# An antibody Fv against a bacterial DUF4160 protein, side chain by side chain

The surface this Fv covers on its target, a bacterial DUF4160 domain-containing protein, combines proline-containing loops, a little strand and a helical face. Aromatic and aliphatic side chains lie there among acidic ones. All structures and binding effects here are computed rather than measured, so they may be mistaken.

Target sequence: MPTVLRFRGYRFHFYSDEGTEPPHIHIRCAEGECKFWLDPIALANNRGIPPHQVRVIERLVFAHQDLLWEKFNEFRHD

Starting Fv: VH: QVQLQQSGPRLVRPSQTLSLTCAISGDSISSRATTWSWIRQSPSRGLEWLGRTYYFSSWLNDYAVSVKSRITVNPDTSRNQFTLQLNSVTPEDTALYYCARAKVERGSKPFDYWGQGTLVTVSS VL: QSALTQPASVSGSPGQSITISCTGTSSDGGNLFYVTWYQQHPDKAPKVLLYYENKRASGVSSRFSGSKSGNTASLTISGLQAEDQADYHCSSRASMRTVVFGGGTKLTVL

Backbone model:
């Protein structure tokens, strides 16, 4: 699965088998993984990431939202 | 169940400000993963999305380029409603105005609930 | 002007199939993404028929189907019925923060 961004042990990526979903991004780290919707930004699910780190990830998703949206669109067109 | 009820003046003079209100019941304006939009409809341009408000750490707005210099969409959490203000109106702003909700989740529909519509005429 | 191009009108007879197109322009509609189709009967607000190009909203007949190829999305109505007479609108995401609509198509059932 293509990685869109790596930052401080967080891996922002897509899965190829998600079909037709709203714009989103997956984040993997040592503690687990989570998913955020991009429009508007909201936590979709979380497996194992502590609440404090989820808030950090949320701020990173917000800070990079234009890039993530563009990459999602590029990925979906392929 | 979610309902959007619109109110506001139906006649506005050119150069004045068009103001409309959308009251929400059955949902909260602060709901997670939810945006609140104004959309208008005219015979010449069809449906036209104008802008939205939503909550993410703070209240945020997005506006269509065509009206960005004249539009404000404001939330009012105490009354569970949001407003449209469109400044410096001309007869080209005559349209049927709708408020609408969009909620993101798997299987959700964009603009799933709409207000009843308010026909606003801009004329001297 | 609309960033998405739809035919102004289409017509068909009961029982036939019709297709309504929605084409993005090279500017905002060049990325025809998250296409949604709305049905609008007179004096009513639009109602979602299809979203994500081809997914039917709850309660929508399987006679309605959608597709996208390149820069064109299509709504197909099979087994045309009198109650299908309405206006049909497509929308797409012009960017993460904006929505654009087509000009609308009036469907007449003859």

Numbering runs sequentially along each chain and follows no antibody scheme. Binder residues are marked VH or VL, and unmarked residues belong to the target. Each mutant is built from, and compared with, the working design, meaning the best one so far.

## The target's loops and helical face

VH F56Y together with VH V104Y scores far below the starting design. VH Phe56, in CDR-H2, rests against Ile41, Glu58 and Phe62, while VH Val104, in CDR-H3, sits against Pro22 and Trp37. The mutant cannot be placed reliably on the target, so its contacts are unknown. An extra hydroxyl at one site and a much larger ring at the other could each disturb a largely nonpolar fit.

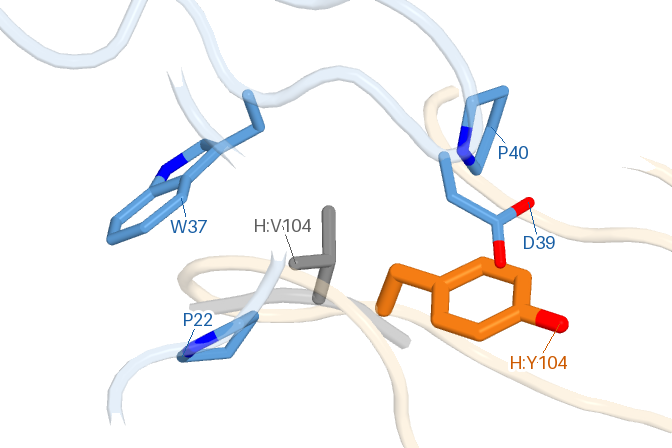
VH V104Y beside Pro22, Trp37, Asp39 and Pro40, with the old side chain gray, the new one orange and target residues blue. The close-ups each come from a single predicted structure, whose polar contacts are dashed; the description keeps to bonds found in a majority of the models.

On its own, VL R97N scores below the working design. VL Arg97 reaches from CDR-L3 to form a salt bridge with Asp66 on the helical face. Asparagine is shorter and neutral, so losing that charge pair is the likely cost, although the mutant gives no dependable pose to check.

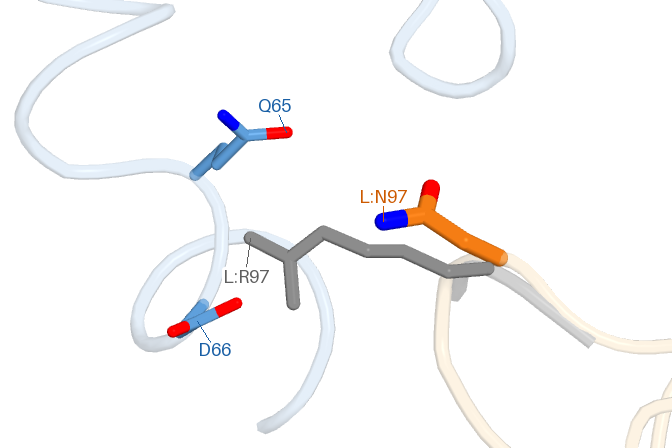
VL R97N with the target's Gln65 and Asp66.

Combining VL Y52H with VL R93Y gives a mutant that scores far below the working design. VL Tyr52, in CDR-L2, lies along Thr20, Glu21 and Pro22, and VL Arg93 pairs with Asp39 while leaning on Trp69. The new binding geometry is uncertain. Histidine offers the loop a smaller ring and tyrosine offers the aspartate no charge, so either could be responsible.

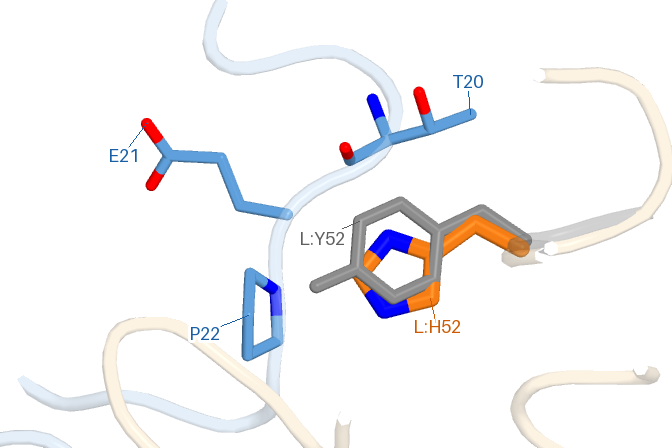
VL Y52H laid onto the earlier design's pose, beside Thr20, Glu21 and Pro22.

## CDR-H1, CDR-L1 and the CDR3 loops

The mutant carrying VH T34M and VL Y34N scores far below the working design. VH Thr34 only grazes Pro40. VL Tyr34 hydrogen-bonds to the backbone of Glu21 and Pro22, and nestles against both as well as Pro23 and Phe72. No trustworthy complex emerges for the mutant. Asparagine probably lacks the reach and surface to replace that ring, but the methionine may contribute too.

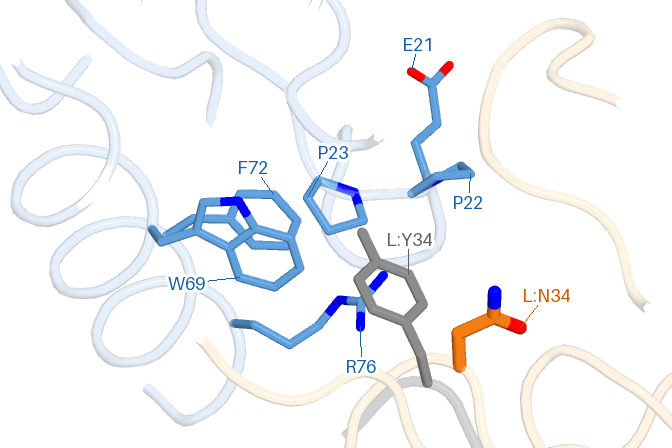
VL Y34N among Glu21, Pro22, Pro23, Trp69, Phe72 and Arg76.

With VL N31L and VL R93A, the Fv scores below the working design. VL Asn31 has only a glancing contact with His77, whereas alanine in place of VL Arg93 removes both the charge facing Asp39 and the long chain beside Trp69. That makes the arginine the likelier cause, though the mutant's placement is unresolved and neither substitution is tested alone.

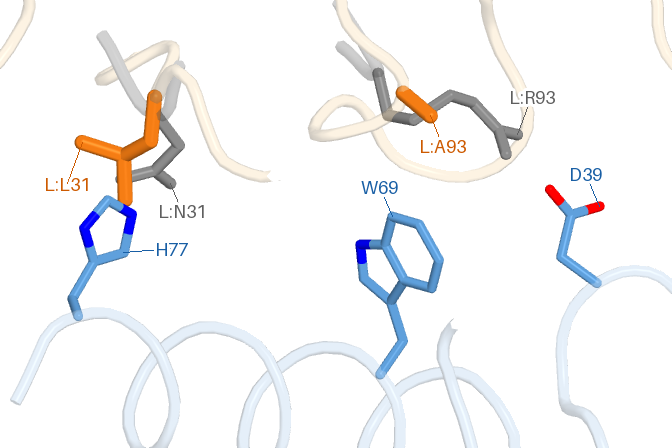
VL R93A and VL N31L laid onto the earlier design's pose, with Asp39, Trp69 and His77.

VH T34I by itself scores far below the working design. Isoleucine keeps threonine's branching but trades its hydroxyl for more hydrocarbon, and the mutant has no well-defined pose. The faint original contact with Pro40 does not explain so large a drop. The result also cautions against blaming VL Y34N alone in the earlier pair.

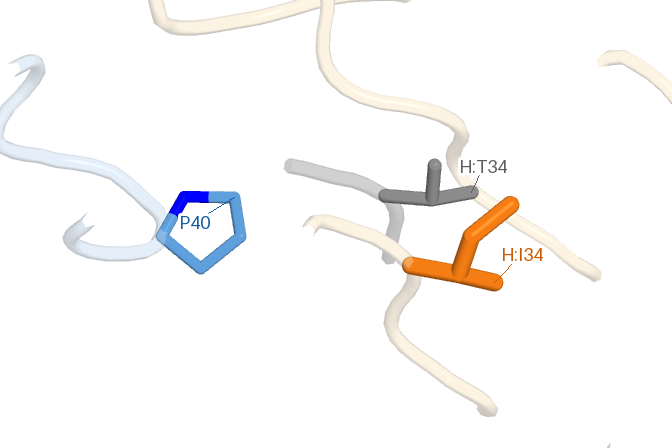
VH T34I next to the target's Pro40.

Pairing VH V104L with VL R93F yields a mutant scoring far below the working design, which is still the starting Fv. Its contacts cannot be assigned with confidence. Leucine stays nonpolar but extends farther than valine and may crowd Pro22 and Trp37. Phenylalanine could in principle lie against Trp69, but cannot form a salt bridge with Asp39.

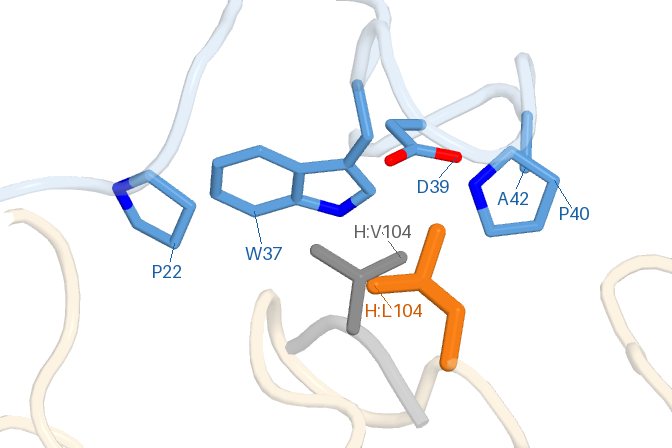
VH V104L with Pro22, Trp37, Asp39, Pro40 and Ala42.

## CDR-H2 and CDR-L3 along Leu38 to Ile41

VH F56L plus VL M96I scores above the working design. VH Leu56 keeps the phenylalanine's contacts with Ile41 and Glu58, though not with Phe62 in this model. VL Met96 lies against Gln65 and Trp69, whereas VL Ile96 meets Leu38, Asp39 and Trp69, shifting its contacts toward the loop.

Elsewhere, VH Ser57 gains a hydrogen bond to Glu58 and VL Lys55 comes against Thr20, while VL Tyr34 loses its packing with Glu21 and its hydrogen bond to the Pro22 backbone. Compact, branched side chains may let the Fv settle better around this loop, but neither substitution can take the credit alone. Both enter the working design.

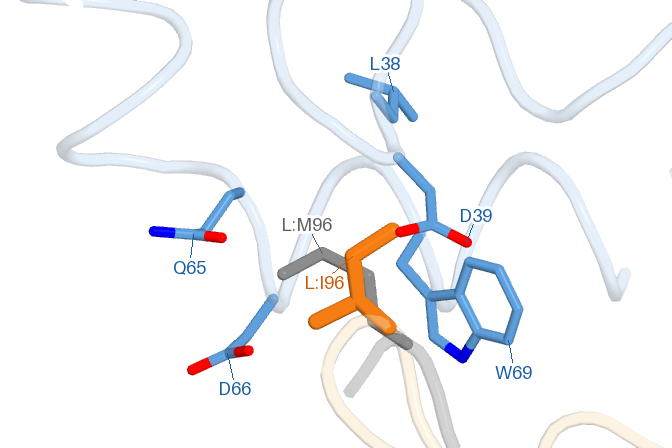
VL M96I with Leu38, Asp39, Gln65, Asp66 and Trp69.

VH R52S with VH S57T scores far below this new working design. VH Arg52 forms a salt bridge with Asp39, which a short, neutral serine cannot reproduce. Threonine retains the hydroxyl that VH Ser57 can offer Glu58, though its added methyl might alter the geometry. Without a reliable model of the mutant, the lost charge is only the more obvious suspect.

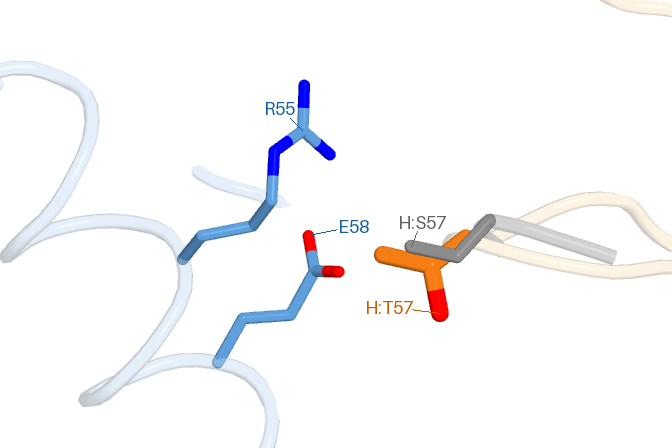
VH S57T laid onto the earlier design's pose, near the target's Arg55 and Glu58.

The single substitution VH L56Y scores far below the working design. Leucine's fit against Ile41 and Glu58 gives way to an uncertain pose. Since phenylalanine is accommodated here in the starting Fv, the ring alone seems an incomplete explanation. Tyrosine's hydroxyl may add too much length, or be buried without a partner.

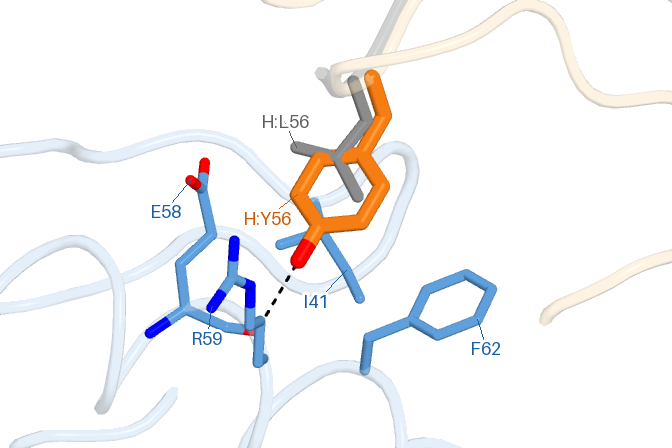
VH L56Y beside Ile41, Glu58, Arg59 and Phe62.

At the same position, VH L56R scores far below the working design. Arginine might look like a partner for Glu58, but no convincing complex is predicted. Taken with tyrosine, this suggests that the site favors plain hydrocarbon against Ile41 and the glutamate's carbon chain. A nearby acid does not always call for a base.

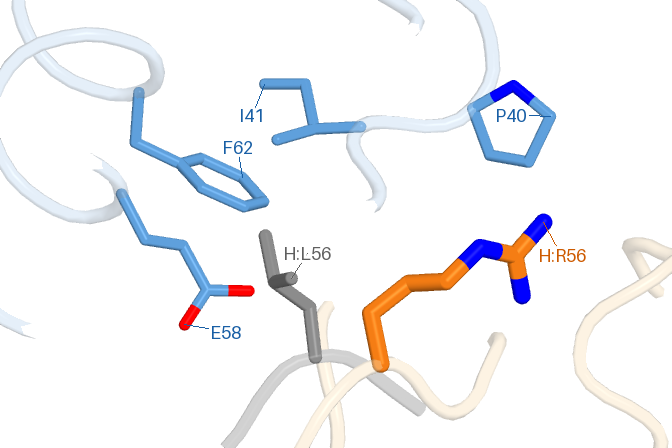
VH L56R beside Pro40, Ile41, Glu58 and Phe62.

## CDR-H3 at Pro22 and Trp37

VH E105D scores about level with the working design and is not carried forward. Both glutamate and aspartate merely brush Pro22 and Trp37. Removing a methylene while keeping the charge apparently matters little at so peripheral a contact.

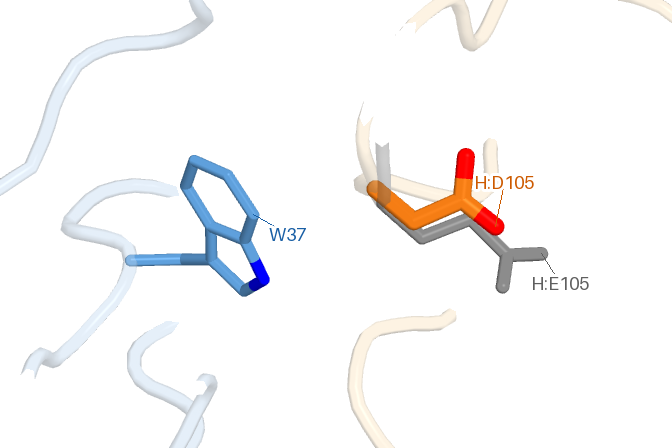
VH E105D near the target's Trp37.

One residue earlier, VH V104R scores far below the working design. VH Val104 at this stage fits against Pro22, Trp37 and Pro40, and the arginine mutant finds no clear placement. Those rings probably form a snug nonpolar site that is ill suited to a long, charged chain. A size limit would also fit the tyrosine and leucine mutants, though both carry another substitution.

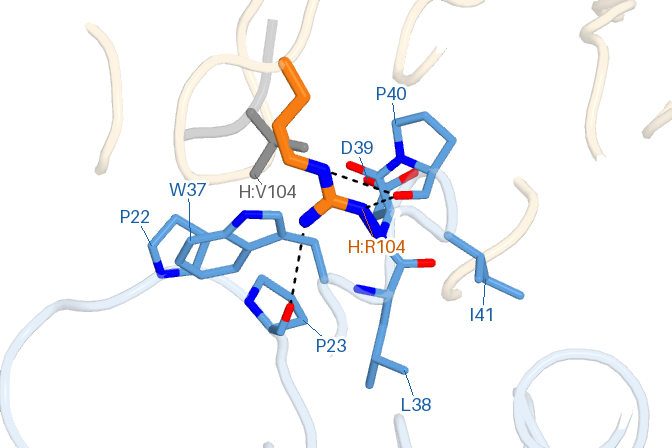
VH V104R with Pro22, Pro23 and the stretch from Trp37 to Ile41.

## Around Asn73 and Asp39

In CDR-L1, VL F33L scores above the working design and is kept. VL Phe33 by now contacts only Asn73, while the leucine contacts both Asn73 and His77. In addition, VH Arg106 comes against Glu21 and VL Tyr34 against Asn73. The smaller side chain may fit the end of the helix more easily, letting other residues close in.

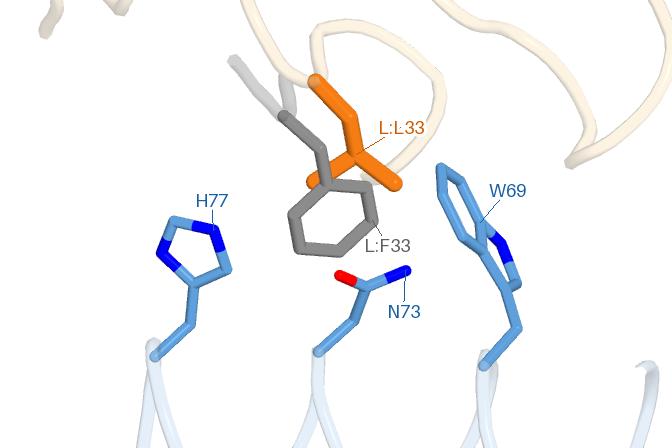
VL F33L with Trp69, Asn73 and His77.

Adding VL V99W in CDR-L3 gives a mutant that scores above the working design and replaces it. VL Val99 has no consistent contact with the target, and the tryptophan only skims Asp39, so direct contacts do little to explain the gain. The large ring might brace neighboring binder loops, but that is conjecture.

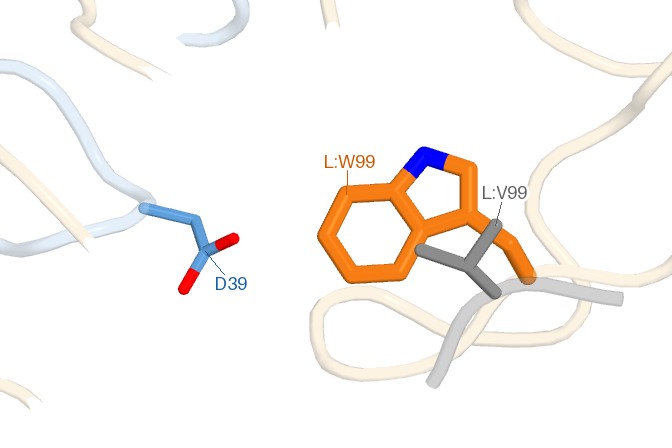
VL V99W near the target's Asp39.

VH R52I scores far below the working design. Isoleucine cannot replace the salt bridge from VH Arg52 to Asp39, and the mutant's position on the target is poorly defined. Here the arginine is changed alone, which supports the inference that its charge also matters in the earlier serine mutant.

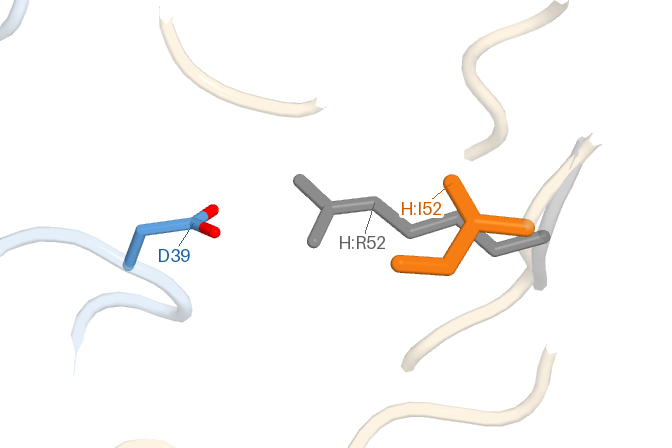
VH R52I laid onto the earlier design's pose, beside Asp39.

## The whole interface

The best design carries VH F56L with VL F33L, VL M96I and VL V99W. It scores far above the start, and its interface is predicted with confidence.

Final Fv: VH: QVQLQQSGPRLVRPSQTLSLTCAISGDSISSRATTWSWIRQSPSRGLEWLGRTYYLSSWLNDYAVSVKSRITVNPDTSRNQFTLQLNSVTPEDTALYYCARAKVERGSKPFDYWGQGTLVTVSS VL: QSALTQPASVSGSPGQSITISCTGTSSDGGNLLYVTWYQQHPDKAPKVLLYYENKRASGVSSRFSGSKSGNTASLTISGLQAEDQADYHCSSRASIRTWVFGGGTKLTVL

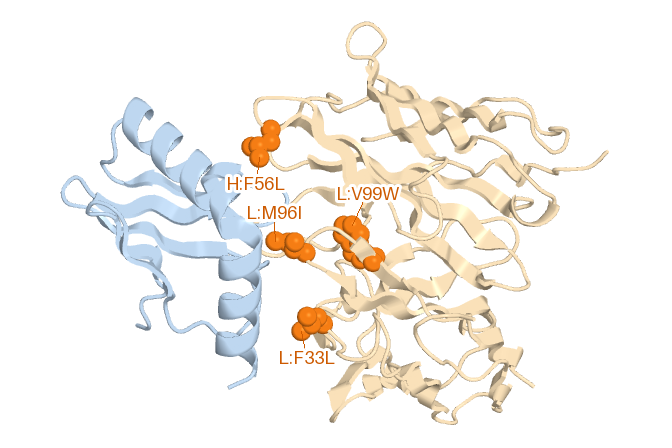
The final complex, with the target pale blue, the binder pale orange and side chains that differ from the start as orange spheres.

The predictions favor arginines facing particular target acids. In the final model, VH Arg52 and VL Arg93 both pair with Asp39, VL Arg97 with Asp66, and VH Arg106 with Glu21. Single substitutions support keeping VH Arg52 and VL Arg97. The case for VL Arg93 rests on paired substitutions, and VH Arg106 is untested.

Between these charges, the models favor modest aliphatic side chains: VH Val104 against Pro22, Trp37 and Pro40; VH Leu56 against Ile41, Glu58 and, in the final complex, Phe62; VL Ile96 against Leu38, Asp39, Gln65 and Trp69; and VL Leu33 against Asn73. Tyrosines supply broader surfaces, with VL Tyr52 along Thr20 to Pro22, VH Tyr54 joining VH Thr35 at Pro40, and VL Tyr34 spanning Pro23 and the helix while hydrogen-bonding to Asn73.

For predicted binding, avoid neutralizing the arginines at Asp39 and Asp66, putting polar or charged groups at VH position 56, or enlarging VH Val104. The predictions also favor VH Thr34 and VL Trp99, so a residue that scarcely meets the target is not necessarily free to change.